# Substitutions in a minibinder against Salinisphaera OmpA

The binder covers a short loop and the adjoining helix of the cell envelope biogenesis protein OmpA from Salinisphaera. This surface is largely leucine and alanine, bordered by serine, arginine and asparagine. All structures and binding effects described here are computed, and none has been measured.

Target sequence: MIKQLCVALALVSATAVVQAQTQNQDSSTSEANAPRARVSGTAPTNQVVVTGVVPNENTKAVVLKRLRAIYGDDRVIDEVTIGDVVAPPNWETYLDRMLVSDLSNVSRGKLVIKGNDAQISGDVVNEAQRQDIVSKMATQLNPSYSIENNLAIGASEQKILDDALANRTIEFESGSATLTPKGLQIVDEMAGPIRKLENKRVEIIGHTDNSGSRLANLALSANRAEAVKAALVDKGIPAKSLITLGAGSQRPIASNDTAAGRARNRRIEFRIRNADNNDDAE

Starting binder, 87 residues: DEETIEERRRRIRRAIFSGDPDSLDEIDLGDEDNDEDLDEVLAPENLSEEEFKILIKLYEKIKDSNKMFAEILKFAMIEYLEYKKLN

The starting design meets the target from Ser213 to Ala222 with its helices 3 and 5. Each variant is compared with the baseline, the best design up to that point. Substitutions are always in the binder.

## Glu71Gln

Gln71 ranks higher and enters the baseline. In helix 5, Glu71 rests against target Ala219; glutamine keeps that contact, reaches Ala222 and hydrogen-bonds to Asn223. A neutral amide plausibly suits this spot because it can donate or accept a hydrogen bond without placing charge against alanines. The gain comes although binder Asp35 loses touch with target Ser213, Asp39 loses its hydrogen bond to that serine, and Ile72 leaves target Ala216.

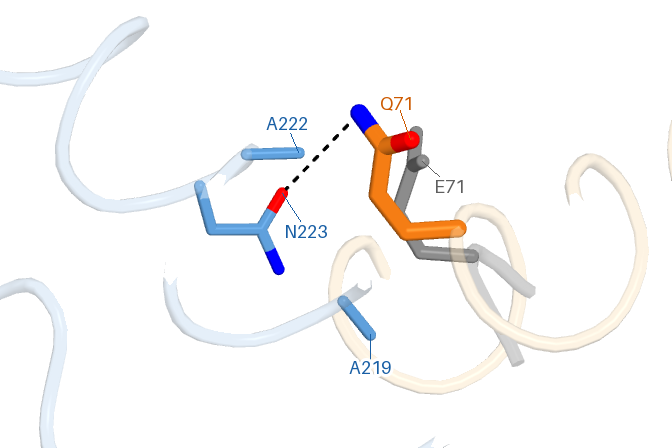
Glu71Gln beside target Ala219, Ala222 and Asn223, with the old side chain gray, the new one orange and target residues blue. Only one of the repeated predictions is pictured each time, with dashes for its possible hydrogen bonds; the text counts only contacts that most of the models share.

## Asp39Glu + Ala76Gln

The calculation strongly disfavors this pair and cannot place the binder reliably. Asp39, in helix 3, hydrogen-bonds to the backbone of target Arg214 and Leu215, an arrangement a longer acid may not reproduce. Ala76, in helix 5, only grazes target Leu215, and glutamine could crowd it. Either substitution may be responsible.

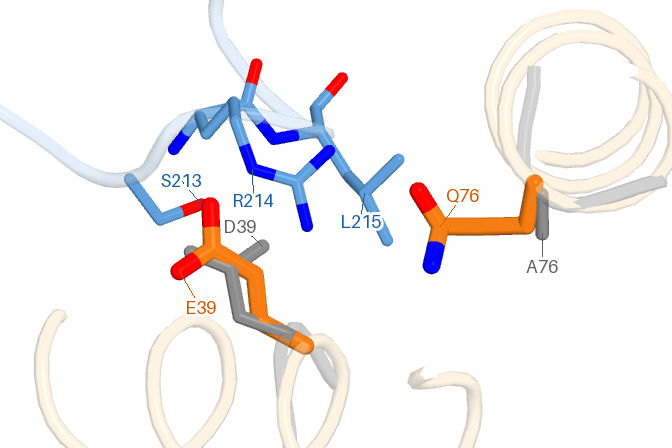
Asp39Glu + Ala76Gln, overlaid on the baseline pose, near target Ser213, Arg214 and Leu215.

## Gln71Ile

Isoleucine scores far below the baseline, with no dependable binding geometry. It might seem a match for target Ala219 and Ala222, but it cannot hydrogen-bond to Asn223. Glutamate also lacks that bond yet holds a pose, so the branched shape or loss of polarity probably matters too.

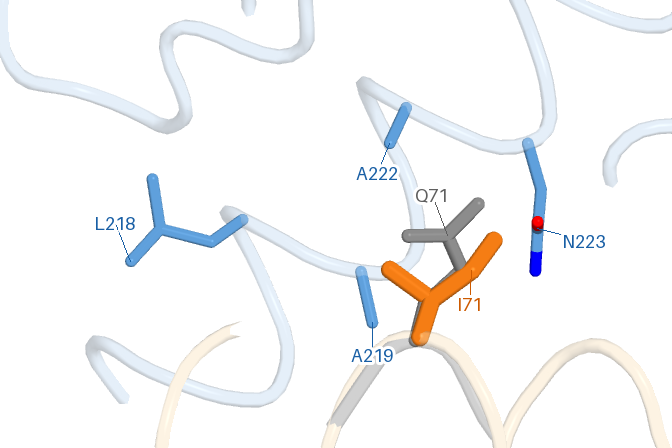
Gln71Ile, overlaid on the baseline pose, beside target Leu218, Ala219, Ala222 and Asn223.

## Leu42Phe + Glu79Trp

The predicted effect is negative. Phe42, in helix 3, lies against target Leu215 as leucine does. Trp79, in helix 5, trades a salt bridge with target Arg214 for packing against Arg214 and Leu215. Meanwhile binder Met68 leaves target Ala216 and Ile72 leaves Leu215. The added aromatic bulk apparently fails to repay these losses.

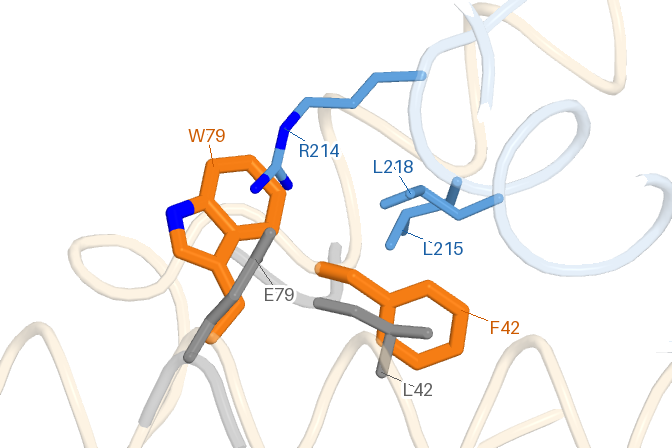
Leu42Phe + Glu79Trp around target Arg214, Leu215 and Leu218.

## Ser23Asp + Asp35Gln + Glu79Asp

This variant ranks much higher and becomes the baseline, in a shifted pose. In helix 3, Asp35 only brushes target Ser213 and Ala216. Gln35 packs against Ala216 and hydrogen-bonds with Ser213, both through its own backbone and to the serine's backbone. Asp79 preserves the salt bridge to target Arg214, while position 23, in helix 2, has no lasting target contact before or after. Gln35 is the most visible change, but this comparison cannot apportion the gain.

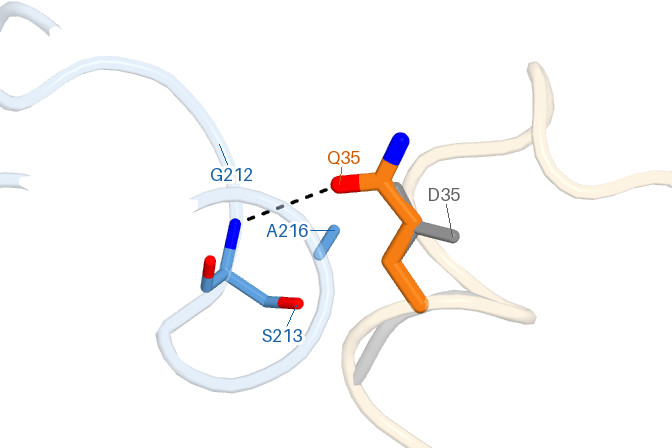
Asp35Gln near target Gly212, Ser213 and Ala216, with the earlier binder overlaid on the new pose.

## Leu42Arg

Arginine is predicted to weaken binding greatly, and the binder's placement becomes uncertain. Leucine and phenylalanine both offer target Leu215 a nonpolar partner at this position. Arginine brings a positive charge to that contact, close to target Arg214, which likely explains the loss.

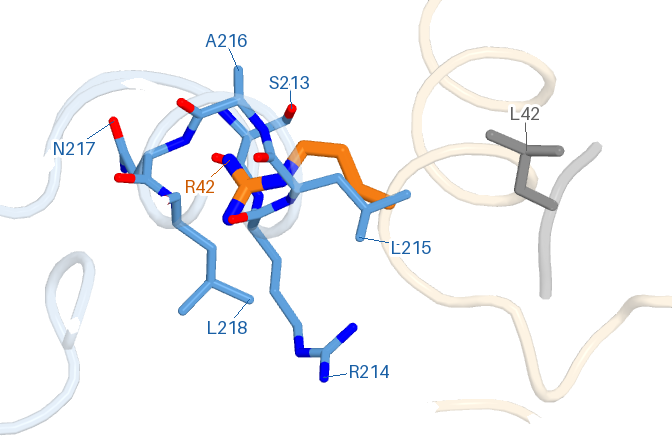
Leu42Arg, overlaid on the baseline pose, beside target residues Ser213 through Leu218.

## Ile56Ser + Glu60Val

The pair scores below the baseline. Both positions lie in helix 4, and neither engages the target consistently before or after. The pose moves, but the contacts do not explain the decline.

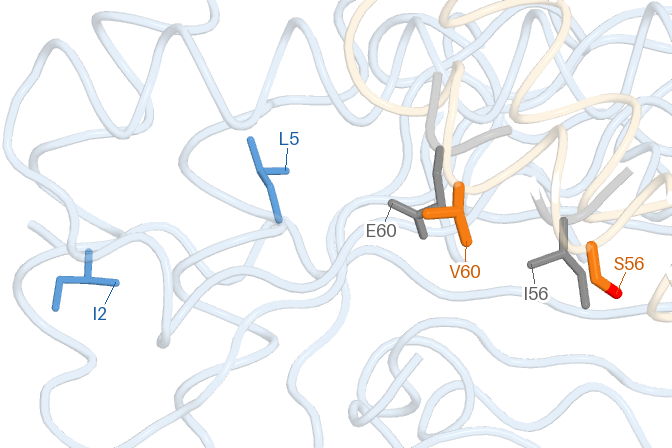
Ile56Ser + Glu60Val with target Ile2 and Leu5.

## Gln35Leu + Glu82Asp

Here the predicted effect is strongly negative. Leu35 still touches target Ser213 and Ala216, but the hydrogen bonds with Ser213 disappear. The pose shifts, and binder Ile72 gains contact with Ala216. Position 82, in helix 5, has no stable partner with either acid. Lost polar anchoring at the loop is the likelier cause, though it is not isolated.

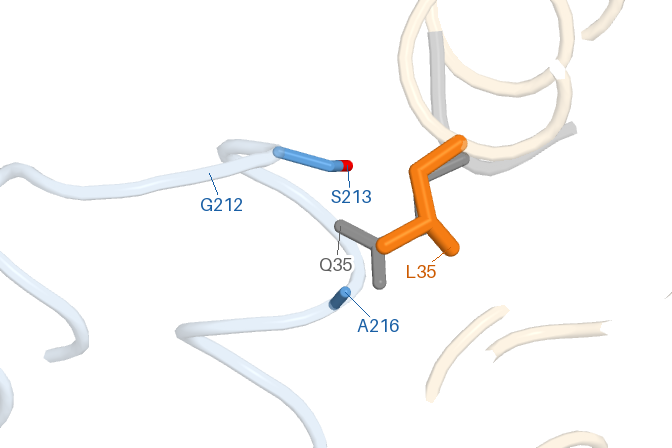
Gln35Leu beside target Gly212, Ser213 and Ala216.

## Ile72Gln + Ile78Glu

The variant ranks far lower, and no trustworthy pose emerges. Ile72 sits against target Leu215, so glutamine puts a polar group into a hydrophobic contact. Ile78, also in helix 5, has no persistent target partner, but a charge there could disturb the binder itself.

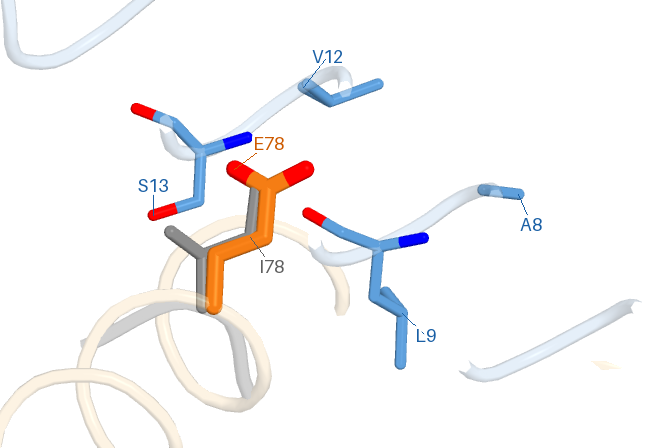
Ile78Glu, overlaid on the baseline pose, with target Ala8, Leu9, Val12 and Ser13.

## Glu60Ser + Glu82Tyr

These substitutions are disfavored by the calculation. Neither the glutamates in helices 4 and 5 nor their replacements hold a contact with the target. The binder shifts, with no evident interface reason for the lower rank.

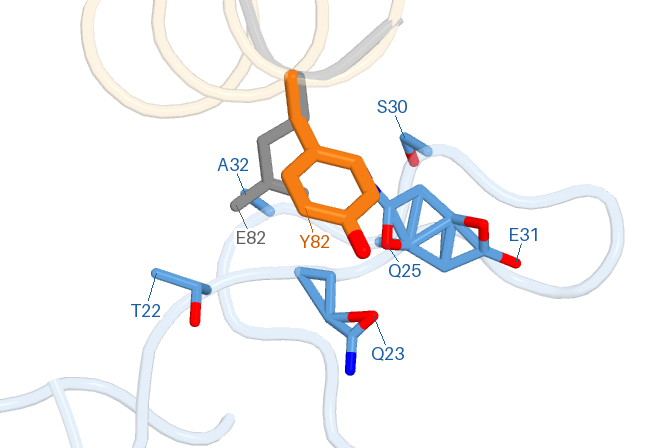
Glu82Tyr with target Thr22, Gln23, Gln25, Ser30, Glu31 and Ala32, the earlier binder overlaid on the new pose.

## Glu36Asn + Ile78Ala

This pair is predicted to strengthen binding and is carried into the baseline. Asn36, in helix 3, skims target Ser213 just as glutamate does, and position 78 remains without a regular partner. The pose changes, so the benefit may be indirect; the contacts do not account for it.

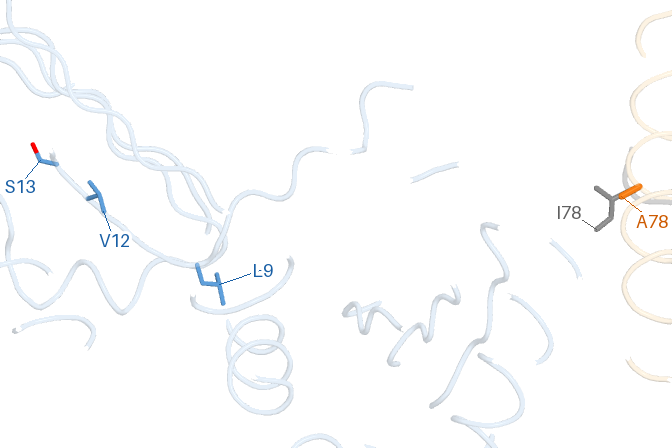
Ile78Ala with target Leu9, Val12 and Ser13.

## Gln35Asp

Restoring aspartate ranks lower. Its backbone still hydrogen-bonds to target Ser213 and it still meets Ala216, but the bond to the serine's backbone is gone. Binder Met68 gains contact with Ala216, which does not make up the difference. This lone substitution supports a role for glutamine itself, probably because its longer side chain can donate a hydrogen bond, as neither aspartate nor leucine can.

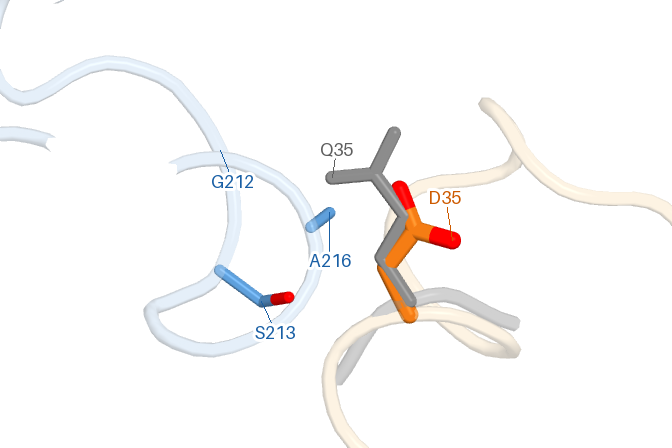
Gln35Asp beside target Gly212, Ser213 and Ala216.

## Asp39Gly + Phe75His + Asp79Val

The combination scores far below the baseline and leaves the pose unresolved. Glycine removes the carboxylate that bonds to target Ser213 and the backbone of Arg214 and Leu215. Histidine puts a smaller, polar ring where Phe75, in helix 5, covers target Leu218, Ala219 and Ala222. Valine cannot form the salt bridge with Arg214. Each loss could matter, and their shares are unknown.

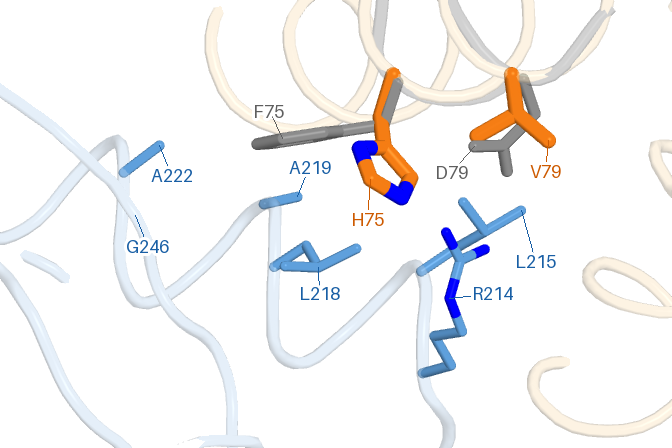
Phe75His + Asp79Val, overlaid on the baseline pose, near target Arg214, Leu215, Leu218, Ala219, Ala222 and Gly246.

## Met68Leu + Ala76Leu

The calculation heavily disfavors these leucines and finds no convincing pose. Flexible Met68, in helix 5, lies across target Ala219 and Leu220, where a branched side chain may fit poorly. Leu76 adds bulk near target Leu215. Both variants that enlarge Ala76 lose the pose, suggesting limited room, although each carries another substitution.

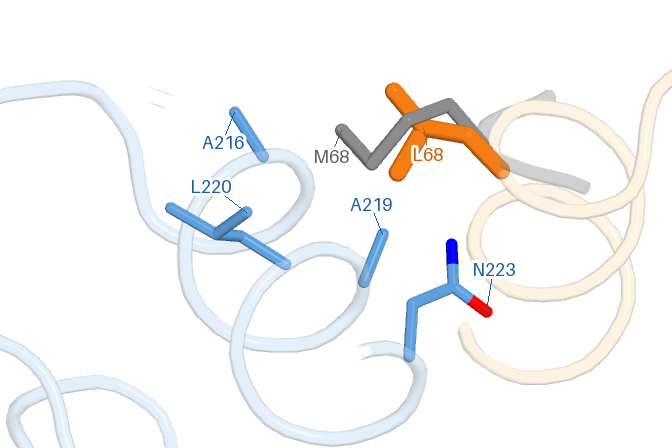
Met68Leu, overlaid on the baseline pose, beside target Ala216, Ala219, Leu220 and Asn223.

## Gln35Asp + Met68Asn + Ile72Phe

The predicted effect is large and negative. Asp35, already unfavorable alone, again lacks the bond to the backbone of target Ser213. Asn68 hydrogen-bonds to target Asn223 but gives up Ala219 and Leu220, while Phe72 spreads from Leu215 onto Ala216 and Ala219. Binder Asp39 now touches Ser213 without hydrogen-bonding to it, and the backbone of binder Lys67 loses its bond to Asn223. The new contacts seem a poor exchange for those displaced.

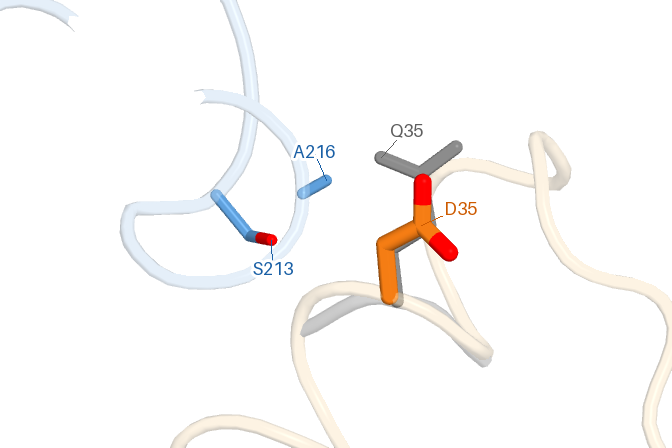
Gln35Asp near target Ser213 and Ala216, with the earlier binder overlaid on the new pose.

## The resulting design

The best design carries Ser23Asp + Asp35Gln + Glu36Asn + Glu71Gln + Ile78Ala + Glu79Asp. It ranks far above the start, and its interface is predicted with confidence.

Final binder: DEETIEERRRRIRRAIFSGDPDDLDEIDLGDEDNQNDLDEVLAPENLSEEEFKILIKLYEKIKDSNKMFAQILKFAMADYLEYKKLN

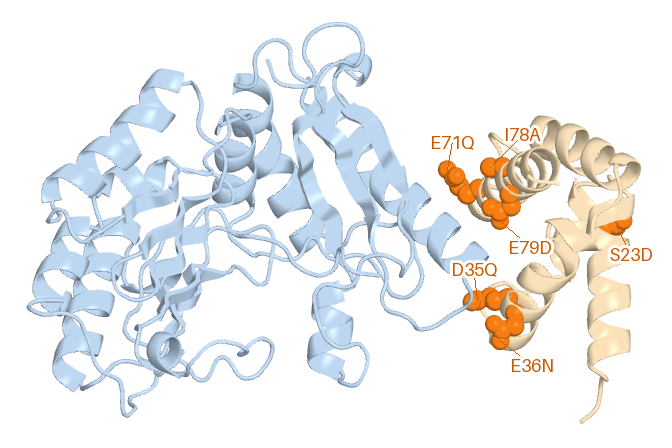
The final complex, with the target pale blue, the binder pale orange and side chains that differ from the start as orange spheres.

## What this surface asks of a binder

The predictions favor a nonpolar center with polar anchors around it. Binder Leu42 and Ile72 meet target Leu215, Met68 covers Ala219 and Leu220, and Phe75 spans Leu218, Ala219 and Ala222. At the loop end, binder Glu32 hydrogen-bonds to the backbone of target Gly212, Gln35 engages Ser213, and Asp39 holds Ser213 and the backbone of Arg214 and Leu215. An acid at position 79 pairs with target Arg214. Farther along the helix, binder Gln71 and the backbone of Lys67 hydrogen-bond to target Asn223.

Single substitutions give the clearest guidance: the calculation prefers glutamine at 35 and 71 and disfavors arginine at 42. Combined substitutions suggest, less firmly, keeping aspartate at 39, methionine at 68 and a small residue at 76, and avoiding polar groups at 72 and 75 or aromatic bulk in place of the salt bridge.